# Fitting a nanobody to a RelE/ParE family toxin

How can one protein surface suit both greasy and charged neighbors? On this type II toxin-antitoxin system RelE/ParE family toxin from Capnocytophaga canimorsus, helices and strands present aromatic and aliphatic side chains among acids and bases. A binder has to cover the former without stranding the latter away from water.

Target sequence: MSRLVVWTRIAENELYNSLDYWMKHNKSSVYSNKVFSSVQANLKLLIKNPYLGSPFRYAGVRRFTIMKRFSLYYYFDDDYLYIVHFWDNSRDLENF

Starting nanobody (VHH): EVQLVESGGGLVQAGGSLRLSCVASGILHEYSILAWYRQPPGNERDWVATILRRITFYADSVKGRFTVSRDNAKNTLYLQMNSLEPEDTATYYCWDQRNAIWGQGTLVTVSS

Here is the predicted structure of the unmutated complex.
């Protein structure tokens, strides 16, 4: 049974800012396309088995790492998977 | 409340073009993730294309042939489909990530 994916405003902004940064830094969309495609592929896994991510700090929040670099932070119920953060792991978590 | 209505589907010969529209009843926010998905007969719904603000993303199978765009003044999401192939036959759905809603779908049939 597949869940619907909902991005919070914060997570949506974080995703956009990350993808926009890499497009500008690389002067090319190639890497950002790869990141977005990987996000889509892994969300298909998570909606079927949300326990694939590891528990993180707060009760119910889980973390799932993509491409060994980016993390999705989320919680879920029977109907939805809620993406609350999208984070570049090369950054210090103190600002999280 | 937001509702999504797709239109523009139909029967087209391989190599042809179609433009799909998805009209929203509410105001589309520029931060929303807006997407096209498709469901081929007897298969799961597959991702096709996404627009996130000014950035567009495409599934490998449609890259170079399909273009997603939006007109915020008309609250409309578009999918321009060129060089259509029989494998593109599917019901096409628009998806608004922020409001978590699907449109009703529009059928595209590509004959060989």
């Amino acid at each position: 049974m597949s869940r619907l994916v909902v991005w919070t405003r914060i997570a949506e902004n974080e995703l956009y800012n990350s993808l926009d940064y890499w497009m500008k830094h690389n002067k090319s969309s190639v890497y950002s396309n790869k990141v977005f495609s990987s996000v889509q592929a892994n969300l298909k896994l998570l909606i079927k088995n949300p326990y694939l991510g590891s528990p993180f700090r707060y009760a119910g929040v889980r973390r799932f790492t993509i491409m060994k670099r980016f993390s999705l932070y989320y919680y879920f119920d029977d109907d939805y998977l809620y993406i609350v953060h999208f984070w570049d792991n090369s950054r210090d978590l103190e600002n999280f | 409340e937001v509702q999504l209505v797709e239109s523009g589907g139909g029967l087209v010969q391989a190599g042809g073009s179609l433009r799909l529209s998805c009209v929203a009843s509410g105001i589309l926010h520029e931060y929303s993730i807006l997407a096209w998905y498709r469901q081929p007969p007897g298969n799961e719904r597959d991702w096709v294309a996404t627009i996130l603000r000014r950035i567009t993303f495409y599934a490998d199978s449609v890259k170079g042939r399909f273009t997603v765009s939006r007109d915020n003044a008309k609250n409309t999401l578009y999918l321009q489909m060129n060089s259509l192939e029989p494998e593109d036959t599917a019901t096409y759905y628009c998806w608004d990530q922020r409001n978590a809603i699907w449109g009703q779908g529009t059928l595209v049939t590509v004959s060989s």

All structures and binding outcomes here come from computation, not experiment. Numbering runs sequentially along each chain, without an antibody scheme. Every replacement is in the binder, and each mutant is built on and compared with the best design so far, initially the starting nanobody.

## S32N

In CDR1, the binder's S32 makes a backbone hydrogen bond to target E12. How does binding shift, if at all, with S32N?

Predicted binding shifts downward. Asparagine only grazes E12 and the bond is gone, perhaps because a larger side chain displaces the backbone.

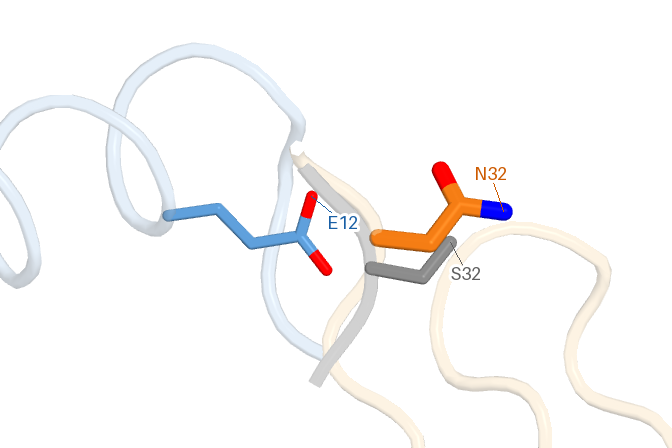
S32N near target E12, with the old side chain gray, the new one orange and target residues blue. The close-ups each come from a single predicted structure, whose polar contacts are dashed; a bond that most other predictions lack is treated as absent in the text.

## I33K and T50Y

I33 in CDR1 rests against target W7 and E12, with a backbone hydrogen bond to E12, while T50 in CDR2 touches target F36. What do I33K and T50Y together do to affinity?

They lower predicted affinity sharply, and no reliable pose emerges. Burying a charge or crowding F36 could be responsible, but this mutant cannot separate the two.

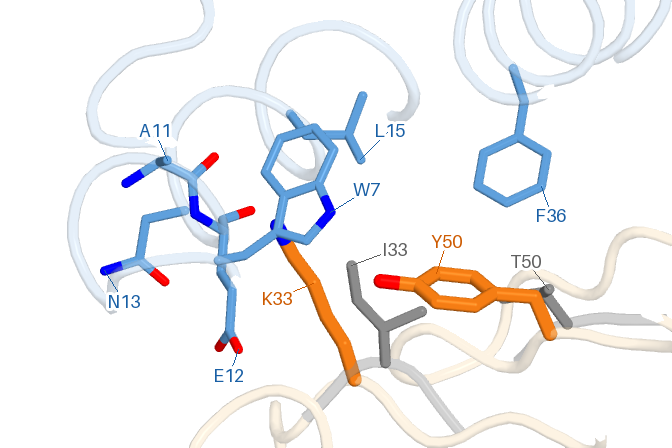
I33K and T50Y with target W7, A11, E12, N13, L15 and F36.

## N99G and A100K

In CDR3, N99 has no consistent partner and A100 brushes target L4 and V6. Are N99G and A100K together predicted to strengthen or weaken binding?

They are predicted to strengthen it, and both are carried forward. G99 also lacks a consistent partner, but K100 lies against target V6 and Y80. Binder Q97 gains a hydrogen bond to target E12 as I33 loses its own. Lysine's reach may help, though glycine's flexibility could also contribute.

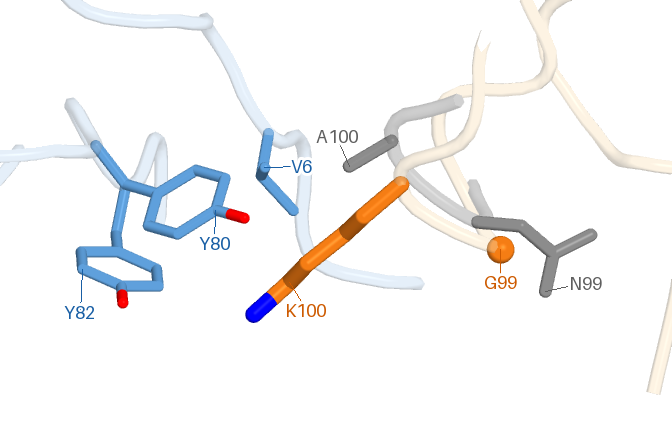
N99G and A100K beside target V6, Y80 and Y82.

## R53M

R53 in CDR2 hydrogen-bonds to target N13 and leans on Y16. True or false: R53M strengthens binding.

False; modelled binding gets much weaker, with no dependable pose. Methionine keeps a long chain but loses arginine's hydrogen-bonding tip, which may help position this loop.

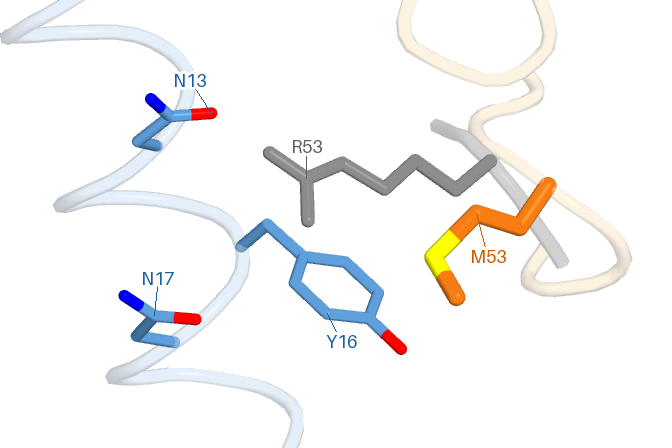
R53M laid onto the earlier design's pose, with target N13, Y16 and N17.

## F57D

F57 in CDR2 contacts target L19, N33 and F36. Is the F57D mutant worse at binding than the best design so far?

Yes, it is predicted to be far worse, and its placement is uncertain. A small, charged aspartate is probably a poor substitute for a ring covering this largely nonpolar patch.

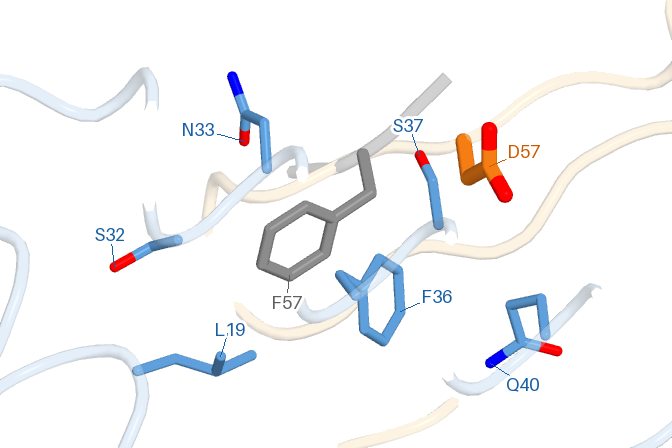
F57D with target L19, S32, N33, F36, S37 and Q40.

## S32I

The binder's S32 still has its backbone hydrogen bond to target E12. Which direction does binding move with S32I?

Downward, in the prediction. Isoleucine hardly reaches E12, although binder F57 picks up contact with the target's S32. Polar and nonpolar replacements both lose the bond, suggesting that serine's small size matters.

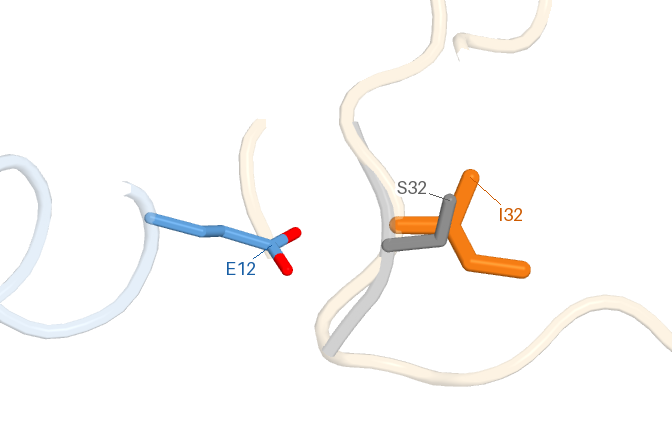
S32I beside target E12.

## Q97S

Q97 in CDR3 lies against target W7 and hydrogen-bonds to its backbone and to E12. How does binding shift with Q97S?

Computed binding shifts strongly upward, and this mutant becomes the best design so far. Serine keeps the W7 contact and the E12 bond, and now bonds to W7 backbone to backbone. Binder Y37 gains a hydrogen bond to target Q40, F57 meets the target's S32, and W95 trades target L4 for V5. The shorter side chain probably lets CDR3 settle closer to the strand.

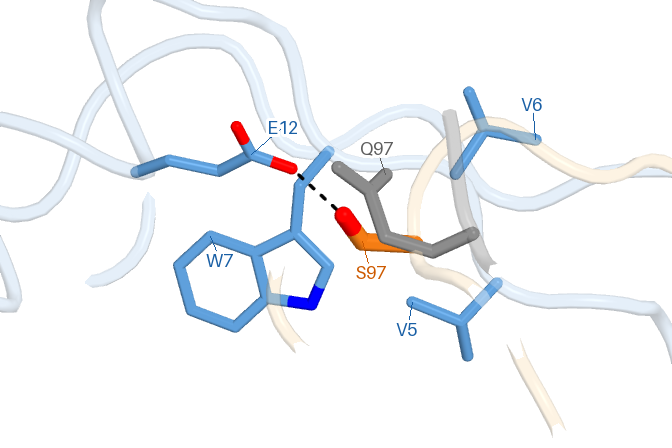
Q97S with target V5, V6, W7 and E12.

## H29Y and Y31H

In CDR1, H29 skims target R9, while Y31 rests on it and forms a hydrogen bond. What do H29Y and Y31H together do to affinity?

They leave predicted affinity about unchanged and are not kept. Y29 finds no lasting partner, and H31 reproduces tyrosine's contacts, so either ring seems adequate there. Elsewhere, small changes may cancel: binder W47 meets target S37 and R98 no longer sits near the like-charged target R9, but K100 loses a backbone bond to target Y80.

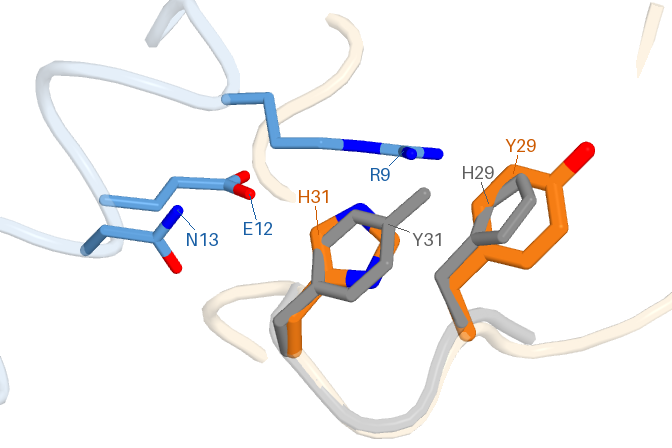
H29Y and Y31H with target R9, E12 and N13.

## T50F

T50 sits against target F36. Is T50F predicted to strengthen or weaken binding?

It is predicted to weaken it greatly. The ring touches both F36 and Q40, and binder W47 reaches target S37, but W95 loses target V5. A bulky group here may wedge the surfaces out of alignment, which would also fit the earlier mutant containing T50Y.

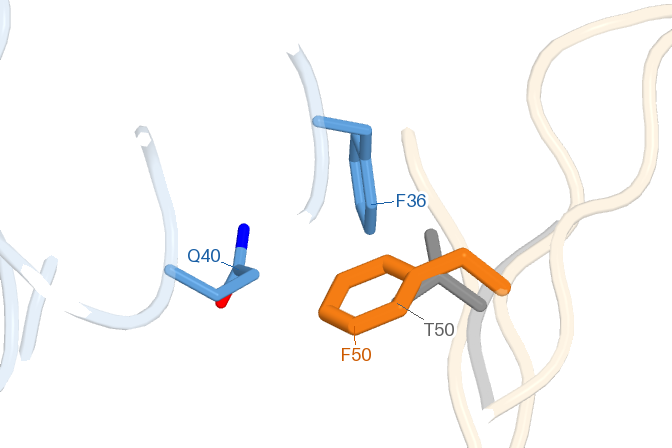
T50F beside target F36 and Q40.

## K100W

K100 lies along target Y80 and makes a backbone hydrogen bond with it. True or false: K100W strengthens binding.

False; binding is expected to get weaker. Tryptophan still touches Y80, but the hydrogen bond disappears. Its rigid bulk may keep the backbone from approaching as it does with lysine.

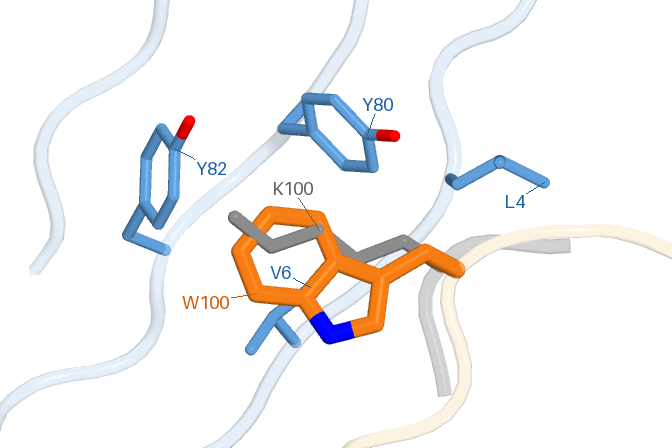
K100W with target L4, V6, Y80 and Y82.

## F57S

F57 now covers the target's L19, S32, N33 and F36. Is the F57S mutant worse at binding than the best design so far?

Yes, far worse by prediction, with no trustworthy pose. Serine is uncharged, so losing the ring's nonpolar surface is the likely problem it shares with aspartate.

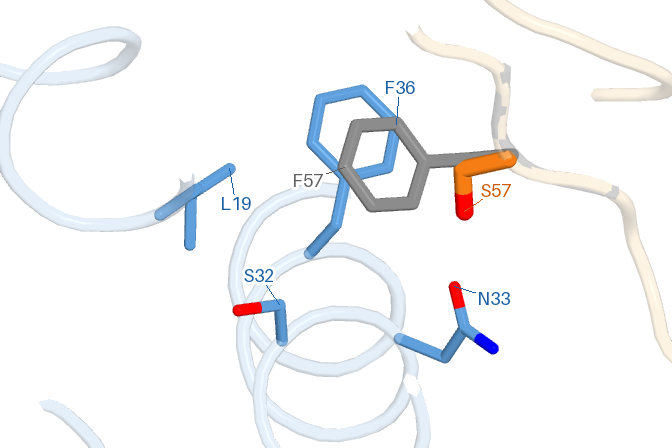
F57S laid onto the earlier design's pose, with target L19, S32, N33 and F36.

## I55Y

I55 in CDR2 nestles against target Y16, D20 and M23. Which direction does binding move with I55Y?

Predicted binding moves upward, and the replacement is carried forward. Tyrosine keeps those contacts and adds a hydrogen bond to D20. Binder F57 exchanges the target's S32 for M23, and W95 bonds to the backbone of target V5. A ring with a hydroxyl plausibly suits this mixed patch by serving both its greasy and its acidic residues.

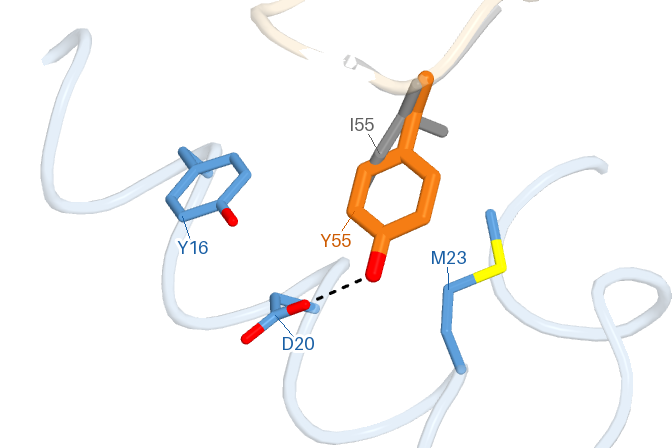
I55Y with target Y16, D20 and M23.

## K100R

K100 still touches target Y80 and holds its backbone hydrogen bond. How does binding shift, if at all, with K100R?

It hardly shifts in the model, so lysine stays. Arginine preserves both interactions and adds a hydrogen bond to target Y82, without evident benefit. Either long, flexible side chain seems to allow the backbone bond that tryptophan loses.

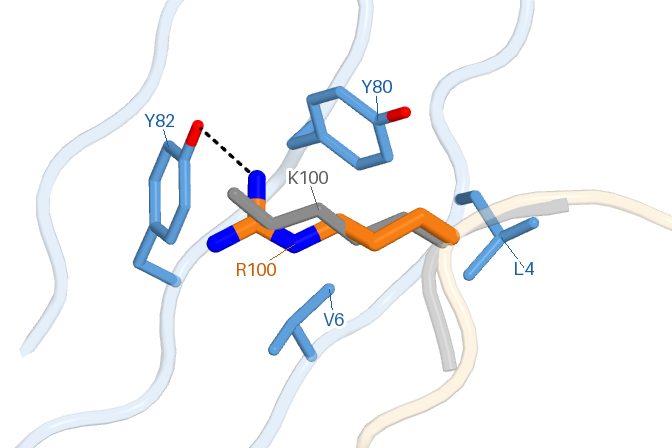
K100R with target L4, V6, Y80 and Y82.

## T50P and G99D

T50 contacts target F36, and G99 lightly touches target L4 and V6. What do T50P and G99D together do to affinity?

They lower computed affinity greatly, and the pose moves. P50 meets Q40 instead of F36, and D99 has no stable partner. Binder Y31, I33 and Y37 find new contacts, but the framework loses its Y37 bond to target Q40, its E44 salt bridge to target K48 and its W47 contact with target F36. Proline may distort the backbone, or aspartate may constrain CDR3; neither can be singled out.

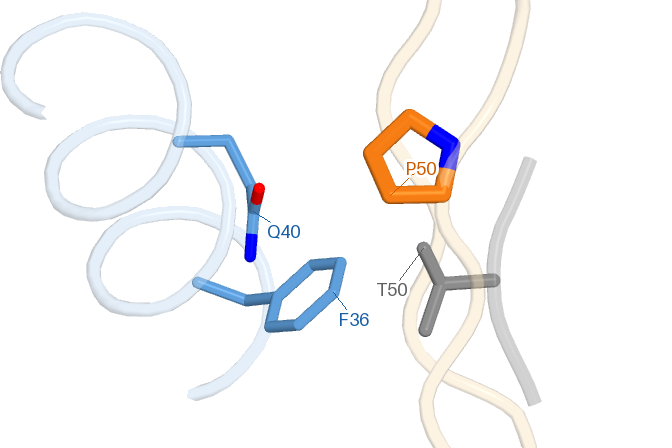
T50P near target F36 and Q40.

## F57D alongside Y55 and S97

F57 now contacts target L19, M23, N33 and F36. In this setting, is F57D predicted to strengthen or weaken binding?

It is predicted to weaken it severely. In a shifted pose, aspartate touches target F36 and S37 and hydrogen-bonds to S37. Binder Y37 loses its bond to target Q40, and the salt bridges from binder E44 and D46 to target K48 and K44 break. The ring apparently anchors the wider interface.

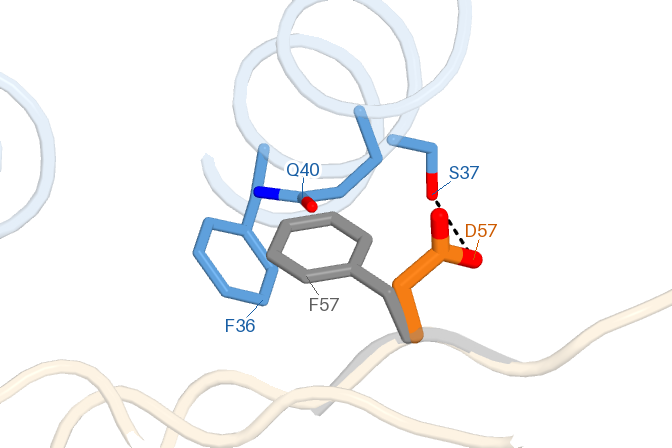
F57D with the old binder laid onto the new pose, showing target F36, S37 and Q40.

## T56D

T56 in CDR2 makes only glancing contact with target N33. True or false: T56D strengthens binding.

False; predicted binding is essentially unchanged, and threonine stays. Aspartate is just as peripheral, so its charge probably remains in water.

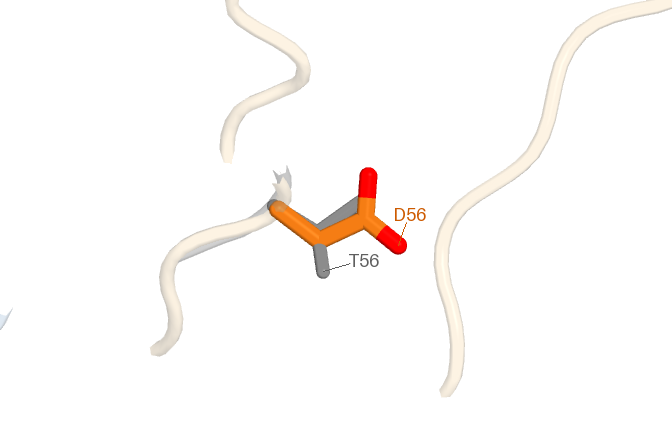
T56D, with no target residue close enough to be drawn.

## What this target wants

The best design overall carries I55Y, Q97S, N99G and A100K. It has a confidently modelled interface and is predicted to bind far better than the starting nanobody.

Final sequence: EVQLVESGGGLVQAGGSLRLSCVASGILHEYSILAWYRQPPGNERDWVATILRRYTFYADSVKGRFTVSRDNAKNTLYLQMNSLEPEDTATYYCWDSRGKIWGQGTLVTVSS

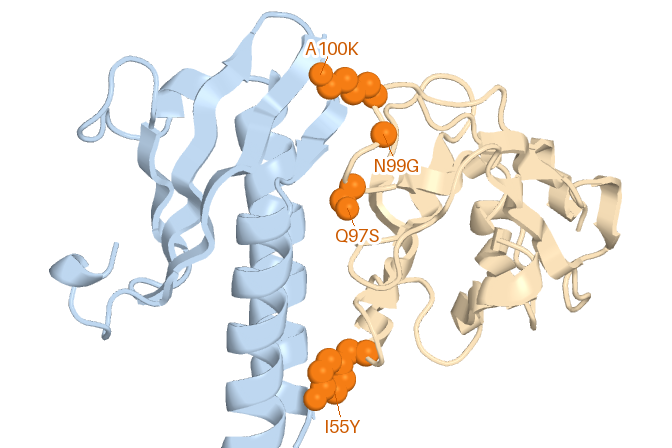
The final complex, with the target pale blue, the binder pale orange and side chains that differ from the start as orange spheres.

Along the target's helices, the predictions favor phenylalanine at binder position 57 over L19, M23 and F36, tyrosine at 55 bonding to D20, and arginine at 53 spanning N13 and Y16. Along its strands, they favor a small serine at 97 for backbone pairing with W7, and lysine or arginine at 100 against Y80, tested alongside glycine at 99. Binder W47, W95 and the framework's E44 and D46 salt bridges also support the modelled interface, though none is tested by replacement.

The predictions favor keeping serine at binder position 32 and threonine at 50. They disfavor larger side chains at either, tryptophan at 100, methionine at 53 and small polar residues at 57. An added contact appears useful only when the surrounding fit survives.